# Editing a minibinder against a MoaD/ThiS family protein

The target was a MoaD/ThiS family protein from Thermoprotei.

Target sequence: MARVRVRFYGRLVDIVGEREMELDGVEKLSDVYEKLKEKLGKKARLIFEETGEPRTGIIVVINGEAASFRGGKEAKLSHGDSITLDSIDVIQVEGGG

Starting binder: SRFREFLRRARRRKREAENIVSELLREKGIEPESVNYPALKSGDEAALLSVAVKDKNGNPRYFYERVFVDTSLDELREVLEKFAENIVRALQ

Predicted complex (target, then binder):
């Protein structure tokens, strides 16, 4: 069981009401999602799809690494991990500008 | 104009963030596959700096850090040093 820090950016700060929180008793990323859903109640739909996955436009990183490429919701967590949920703009464009 | 000034600052931050993180990774023996701080529109305060690297098996790994346009260069460097350390740790 791990204690982790969770940070929020973008409009997620307004939805959650905090920029940062600590969560105890987690083993994997899905445990974090469940604790957030419990805290948010009906507001959980603003962050999570009905499937339990974060909505399109929200990136989740664990210590900076994209969660979707290291196990997604099954990604294992260690004590002291930093998880960020960031509401990003889908207009990120590679290349010249 | 304020719009052109914003675009200048955002383009400067793009160069700064991309150069600093690339330098930090190369100092640690890592050549990134891509480094990109995206073009911002007026009103954006930050965007996600993206870094792709290959691990020892040749598999791509993807890392993101929120970088604000108007923070000091010292603050930017501190953020990117921690980010680079996390990348190195993940690849070991």
């Amino acid at each position: 069981m791990a204690r982790v820090r969770v940070r929020f950016y973008g409009r997620l700060v307004d939805i959650v009401g905090e920029r940062e929180m600590e969560l105890d008793g987690v083993e994997k990323l899905s445990d974090v999602y469940e604790k957030l859903k419990e805290k948010l109640g009906k507001k959980a739909r603003l962050i999570f799809e009905e499937t339990g996955e974060p909505r399109t436009g929200i990136i989740v990183v664990i210590n900076g690494e994209a969660a979707s490429f290291r196990g997604g919701k099954e990604a294992k967590l260690s004590h002291g991990d930093s998880i960020t949920l960031d509401s990003i703009d889908v207009i990120q464009v590679e290349g010249g500008g | 104009s304020r719009f052109r000034e914003f675009l200048r600052r955002a383009r400067r931050r793009k160069r700064e963030a991309e150069n600093i993180v690339s330098e930090l990774l190369r100092e640690k023996g890592i050549e990134p596959e891509s480094v990109n701080y995206p073009a911002l529109k007026s009103g954006d305060e930050a965007a996600l700096l993206s870094v792709a690297v290959k691990d020892k098996n040749g598999n791509p790994r993807y890392f993101y850090e929120r970088v604000f346009v108007d923070t000091s260069l010292d603050e930017l460097r501190e953020v990117l040093e921690k980010f680079a350390e996390n990348i190195v740790r993940a690849l070991q």

All structures and effects on binding described here were computed, and none has been tested by experiment.

## Step 1: Ala39Val, Tyr64His, Phe68Thr, Asn86Ser

These four edits made a much poorer predicted binder than the starting design, which remained the parent. Tyr64, on the binder's fourth strand, had packed against target Ile59, Val61 and Ala66, with a backbone hydrogen bond to target Gly64. Histidine is smaller and more polar, and may have covered that hydrophobic patch poorly. However, the other edited residues had also touched the target, and the variant had no reliable pose to inspect.

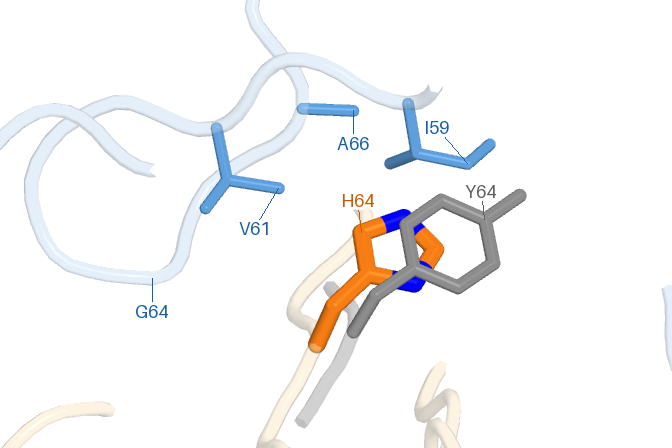
Tyr64His beside target Ile59, Val61, Gly64 and Ala66, with the old side chain gray, the new one orange and target residues blue. In every panel, a dashed line is a polar contact in that particular model; the text goes by what most predictions agree on, which may be fewer bonds.

## Step 2: Pro38Ala, Lys54Leu, Tyr64Val, Asp74Ser

This combination was predicted to impair binding, and its placement on the target was uncertain. Binder Lys54 and Asp74 had made no lasting contact, whereas the loop residue Pro38 had rested against target Gln92. Valine is hydrophobic but may have been too short to replace the Tyr64 ring, though no edit could be blamed individually.

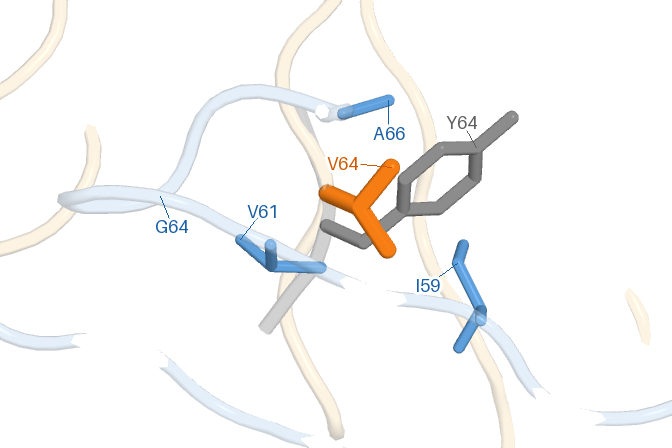
Tyr64Val beside target Ile59, Val61, Gly64 and Ala66.

## Step 3: Pro38Ala, Phe63Leu, Tyr64Glu, Phe83Ala

By the model, this variant was far less likely to bind, and no dependable complex emerged. Binder Phe63 had lain against target Gly64 and Glu65, and Phe83, in the second helix, had grazed the same glycine. The edits removed three aromatic rings and put a charge where Tyr64 had met hydrophobic side chains, either of which could have been costly.

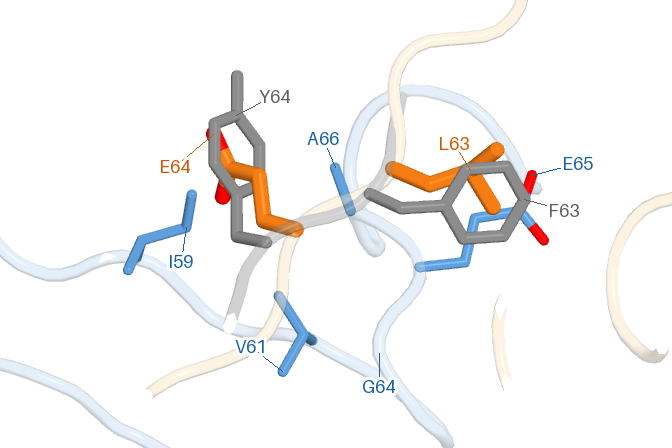
Tyr64Glu and Phe63Leu laid onto the parent's pose, near target Ile59, Val61, Gly64, Glu65 and Ala66.

## Step 4: Gly43Asp

Gly43Asp alone was predicted to impair binding severely, leaving no trustworthy pose. The glycine sat in a binder loop without a stable target contact, so lost contacts did not explain the result. Glycine allows backbone angles that other residues find difficult, and the loop may have needed that freedom in this parent.

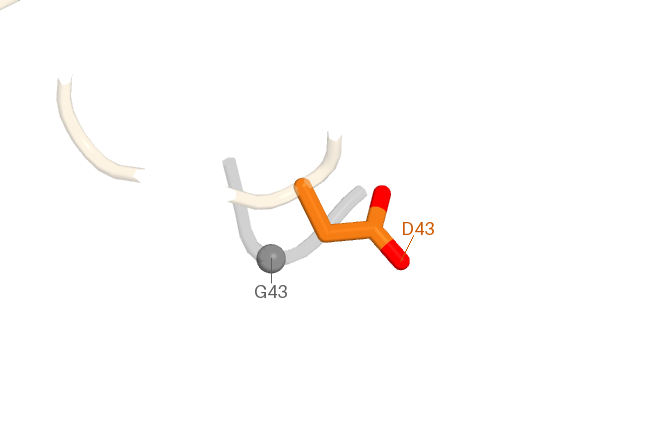
Gly43Asp laid onto the parent's pose, with no target residue close enough to draw.

## Step 5: Pro38Glu, Leu48Phe, Tyr62Lys, Arg66Gln

The result was a far poorer predicted binder that could not be placed reliably. All four positions had contacted the target. Binder Tyr62 had packed against target Phe69, and Leu48, on the third strand, against target Ile59 and Ile88. Binder Arg66 had leaned on target Tyr9 and formed a salt bridge with target Asp86, which neutral glutamine could not reproduce.

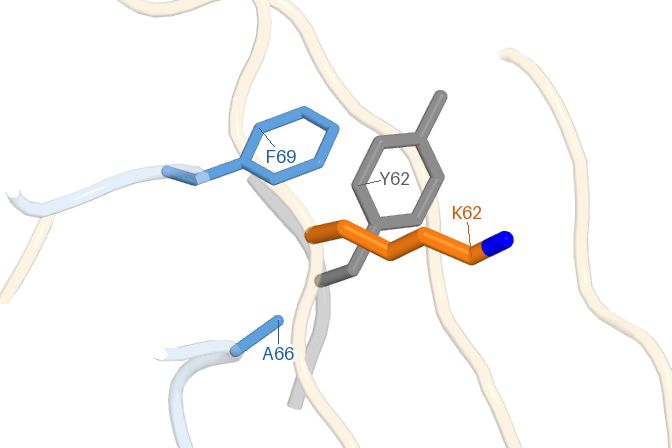
Tyr62Lys beside target Ala66 and Phe69.

## Step 6: Leu48Lys, Phe63His, Arg66Lys, Phe83Gly

Together, these edits made binding much less likely in the model, and no clear pose was found. Lysine kept the charge at binder position 66, but at position 48 it replaced a leucine that had lain against two target isoleucines. Burying a charge there would be unfavorable, and glycine at position 83 may also have weakened the binder's second helix.

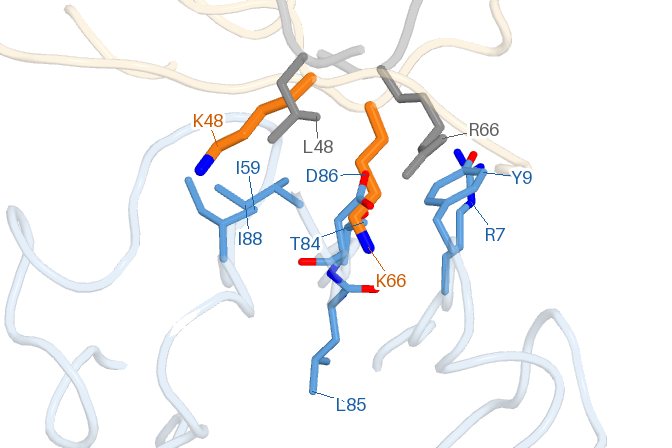
Leu48Lys and Arg66Lys laid onto the parent's pose, with nearby target residues including Tyr9, Ile59, Asp86 and Ile88.

## Step 7: Asn36Ile, Phe63Tyr, Tyr64Val, Arg66Val

Predicted binding fell sharply with this set, and the binder's position was unresolved. Asn36, on its first strand, had touched target Glu94. Valines suit a strand, but these two gave up the Tyr64 ring and the charge that paired Arg66 with target Asp86, plausibly removing two supports at once.

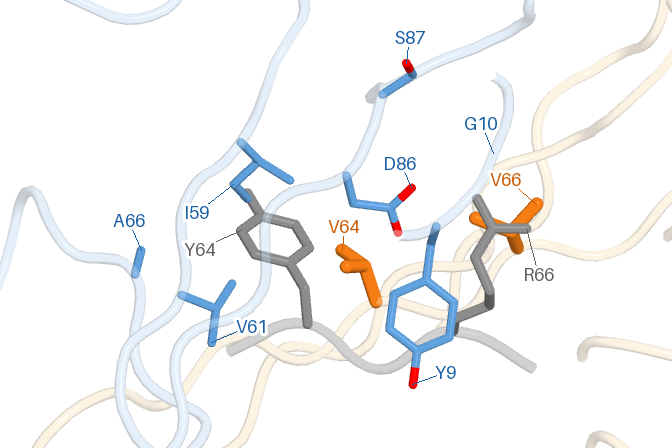
Tyr64Val and Arg66Val, with nearby target residues including Tyr9, Ile59, Val61, Ala66 and Asp86.

## Step 8: Ser1Asn, Pro38Gly, Gly43Asp, Val79Ala

These edits gave a better predicted binder, which became the parent. Pro38 had packed against target Gln92, while Gly38 only brushed target Val93. The other edited positions had no persistent contact before or after.

The pose shifted. Ala10 and Lys14, in the binder's first helix, now met target Val93, and binder Leu40 gained a backbone hydrogen bond with target Asp89. Binder Leu48 lost contact with target Ile59, as did binder Asn86 with target Asn63. Replacing rigid proline with glycine may have permitted the rearrangement, but that edit was not isolated. Gly43Asp, very unfavorable alone, was accommodated in this company.

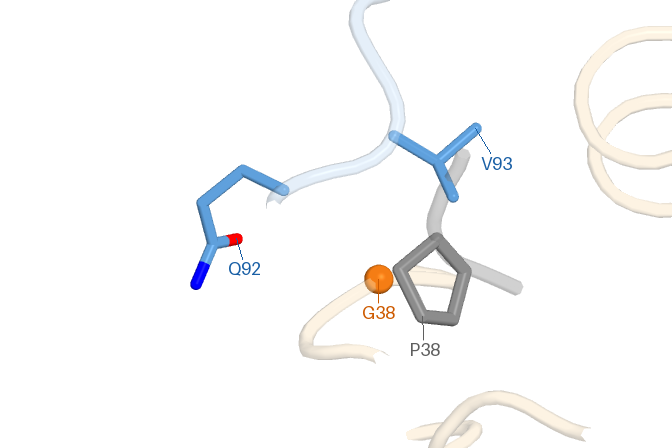
Pro38Gly beside target Gln92 and Val93.

## Step 9: Asn59Glu

Asn59Glu was predicted to impair binding relative to the new parent. Neither residue at this position on the fourth strand held a target contact. Binder Asp44 gained a hydrogen bond to the backbone of target Gly10, so the contacts offered no explanation for the decline.

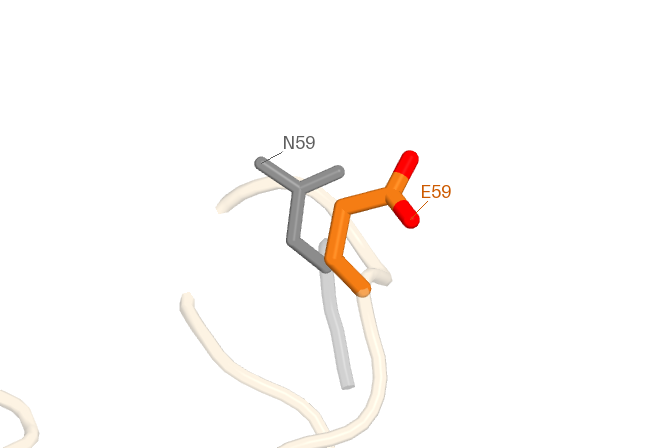
Asn59Glu, with no target residue close enough to draw.

## Step 10: Glu18Asn, Arg61Met, Phe63Leu, Arg66His

This variant was a much poorer predicted binder and had no credible pose. Binder Arg61 and Arg66 had formed salt bridges with target Glu65 and Asp86, respectively. Methionine is uncharged and histidine mostly so, which suggested that both pairings were forfeited, along with the Phe63 ring.

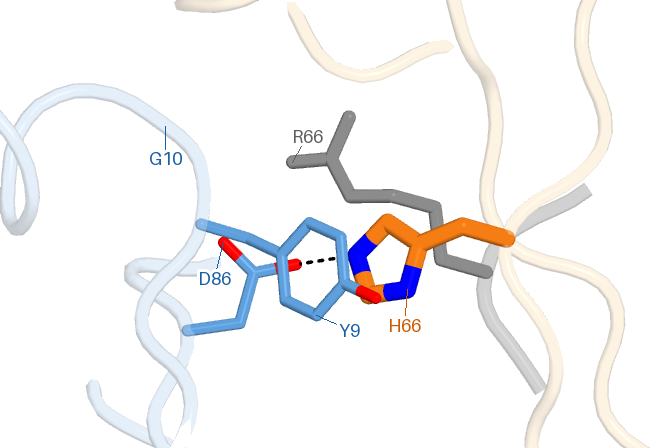
Arg66His beside target Tyr9, Gly10 and Asp86.

## Step 11: Ala39Asn, Tyr62Phe, Phe63Leu, Arg66Lys

The model judged this combination far less likely to bind and gave it no firm placement. Three edits were conservative, yet all three altered the strand that met target Glu65, Phe69 and Asp86. The fourth enlarged binder Ala39, which had lightly touched target Ile88, Asp89 and Ile91. Side-chain shape may have mattered as well as chemical class.

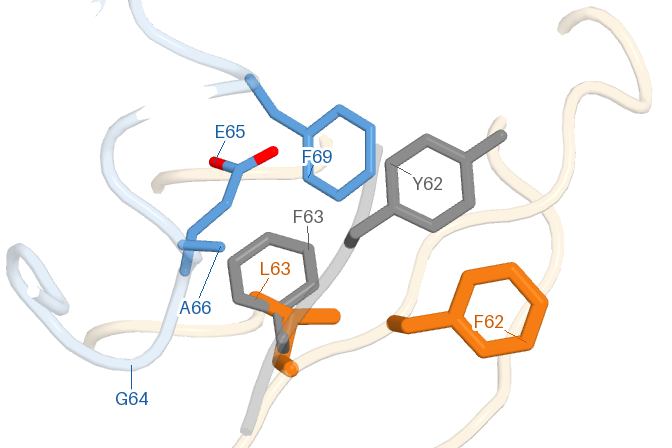
Tyr62Phe and Phe63Leu beside target Gly64, Glu65, Ala66 and Phe69.

## Step 12: Ala39Tyr, Lys41Phe, Tyr62Trp, Tyr64Phe

These aromatic replacements were predicted to impair binding greatly, and no convincing complex formed. In this parent, Lys41 on the second strand had made a salt bridge with target Asp86 and a hydrogen bond to the backbone of target Ser87. A phenylalanine side chain could provide neither, and larger residues at binder positions 39 and 62 may have added crowding.

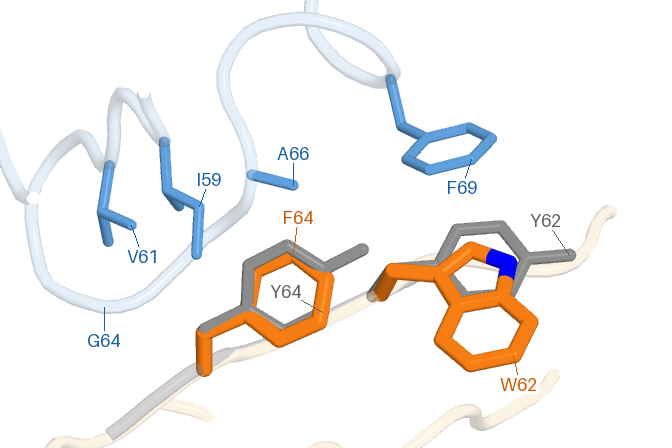
Tyr64Phe and Tyr62Trp beside target Ile59, Val61, Gly64, Ala66 and Phe69.

## Step 13: Ser50Gly

Ser50Gly made the design less likely to bind, by the model. Neither residue engaged the target. Elsewhere, binder Arg61 gained packing against target Glu65, while binder Lys41 lost packing against target Ile88. Glycine may have loosened the third strand, an indirect effect the contacts could not confirm.

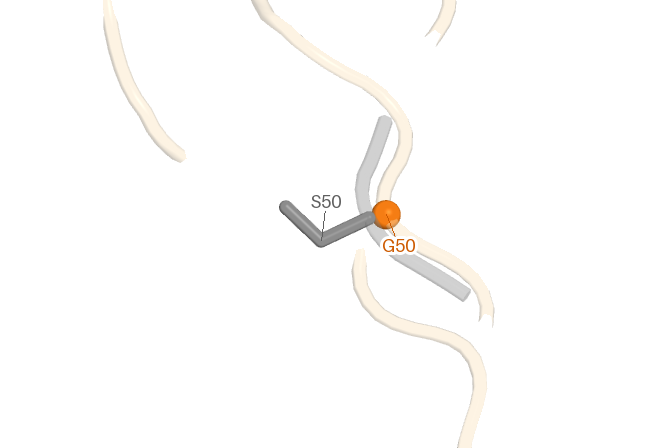
Ser50Gly, with no target residue close enough to draw.

## Step 14: Arg61Lys

Arg61Lys produced a far poorer predicted binder, without a reliable pose. The arginine had paired with target Glu65, and since lysine is also positive, charge alone was apparently insufficient. Arginine's longer reach and flat group of hydrogen-bond donors may have been needed, a reading consistent with the Arg61Met variant in step 10.

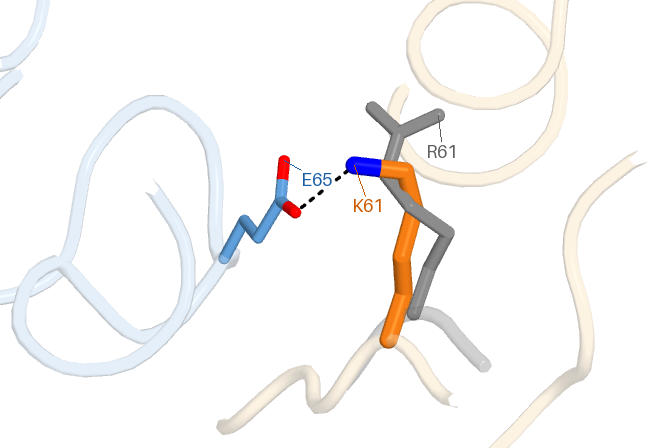
Arg61Lys beside target Glu65.

## Step 15: Lys14Asn, Leu40Trp, Ser42Asn, Phe63Tyr

With these edits, the modeled likelihood of binding dropped steeply and the pose became uncertain. Binder Lys14 had lain along target Val93, Glu94 and Gly95. Binder Leu40 had made backbone hydrogen bonds with target Asp89 and Ile91, and Ser42 had also bonded to that aspartate. Bulky tryptophan could have disturbed this close pairing, while the shorter Asn14 may have fallen short of the target's tail.

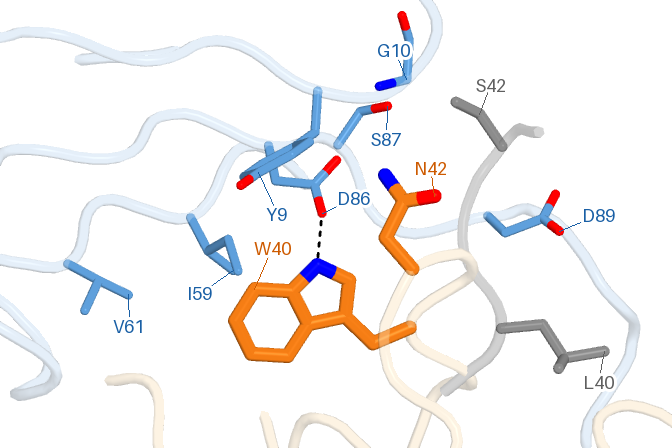
Leu40Trp and Ser42Asn, with nearby target residues including Asp86, Ser87 and Asp89.

## Step 16: Ala47Val

Ala47Val was predicted to improve binding greatly, and the variant became the parent. Alanine on the third strand had made no consistent contact, whereas valine lightly touched target Ile91. Binder Arg11 gained packing against target Val93, and Gly38 formed a backbone hydrogen bond with it. Binder Leu40 moved onto target Ile88, giving up its backbone bonds to target Asp89 and Ile91 and its packing on the latter.

Valine's own contact seemed too small to explain so large a gain. Its branched, hydrophobic side chain may have steadied the strand and encouraged a different alignment with the target's tail.

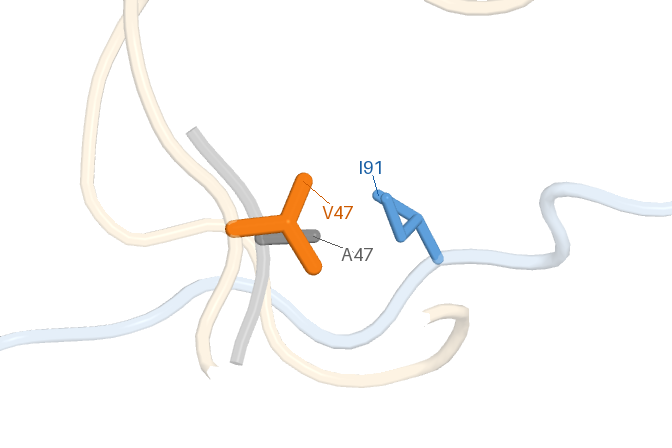
Ala47Val beside target Ile91.

## Step 17: Glu45Gly

With Glu45Gly, the design was more likely to bind, by the model, and the edit was kept. Position 45, on the third strand, made no sustained contact either way. Nearby, binder Asp43 gained packing against target Gly10 and a hydrogen bond to the backbone of target Arg11. Binder Leu40 added contact with target Val90, while Lys41 lost packing against target Asp89. Greater flexibility or one less negative charge may have let the adjacent loop settle.

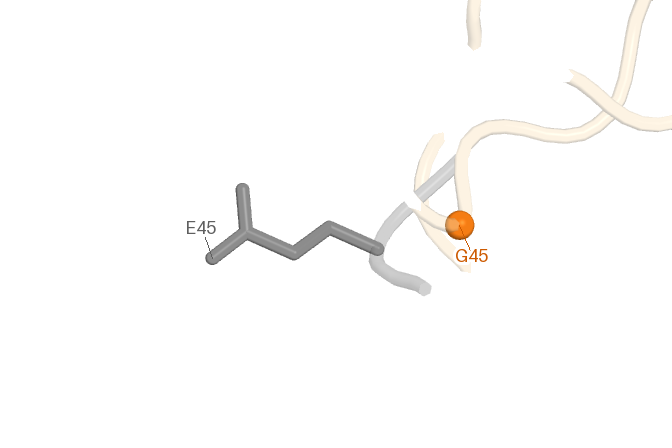
Glu45Gly, with no target residue close enough to draw.

## The resulting design

The best design carried Ser1Asn, Pro38Gly, Gly43Asp, Glu45Gly, Ala47Val and Val79Ala. It was a far better predicted binder than the start, with a confidently modeled interface.

Final binder: NRFREFLRRARRRKREAENIVSELLREKGIEPESVNYGALKSDDGAVLLSVAVKDKNGNPRYFYERVFVDTSLDELREALEKFAENIVRALQ

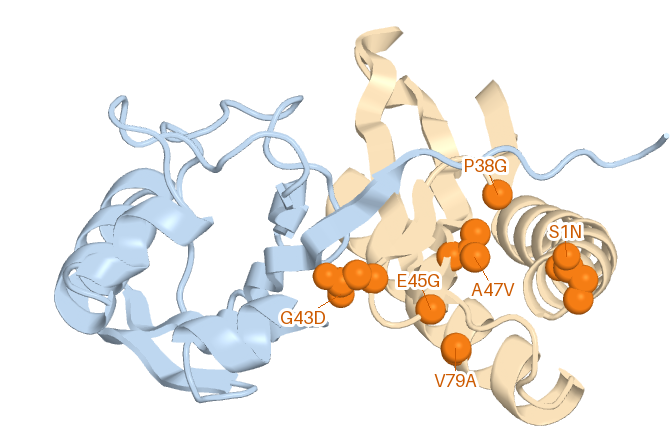
The final complex, with the target pale blue, the binder pale orange and side chains that differ from the start as orange spheres.

## What this target wants from a binder

The predictions favored keeping the binder's fourth strand intact. Arg61 and Arg66 paired with target Glu65 and Asp86, while aromatic residues at 62 to 64 covered the surface around target Ile59, Gly64, Ala66 and Phe69. The backbones of binder Tyr62 and Tyr64 also bonded to the target. Only Arg61 was tested alone, so the evidence for the others was weaker.

They also favored a close fit along the target's tail. Binder Gly38, Ala39 and Lys41 made backbone bonds with target Val93, Ile91 and Asp89, supported by hydrophobic Leu40 and Val47 and by the first helix's Ala10, Arg11 and Lys14. Short polar side chains suited the neighboring site, where binder Ser42 bonded to target Asp86 and Asp43 formed a salt bridge with target Arg11.

The models argued against replacing binder Arg61, even with lysine, and against combinations that put charges on hydrophobic patches or bulky rings at positions 39 to 41. Edits away from the interface needed judging in context: glycine was favored at 45 but not at 50, and aspartate at 43 only alongside other edits.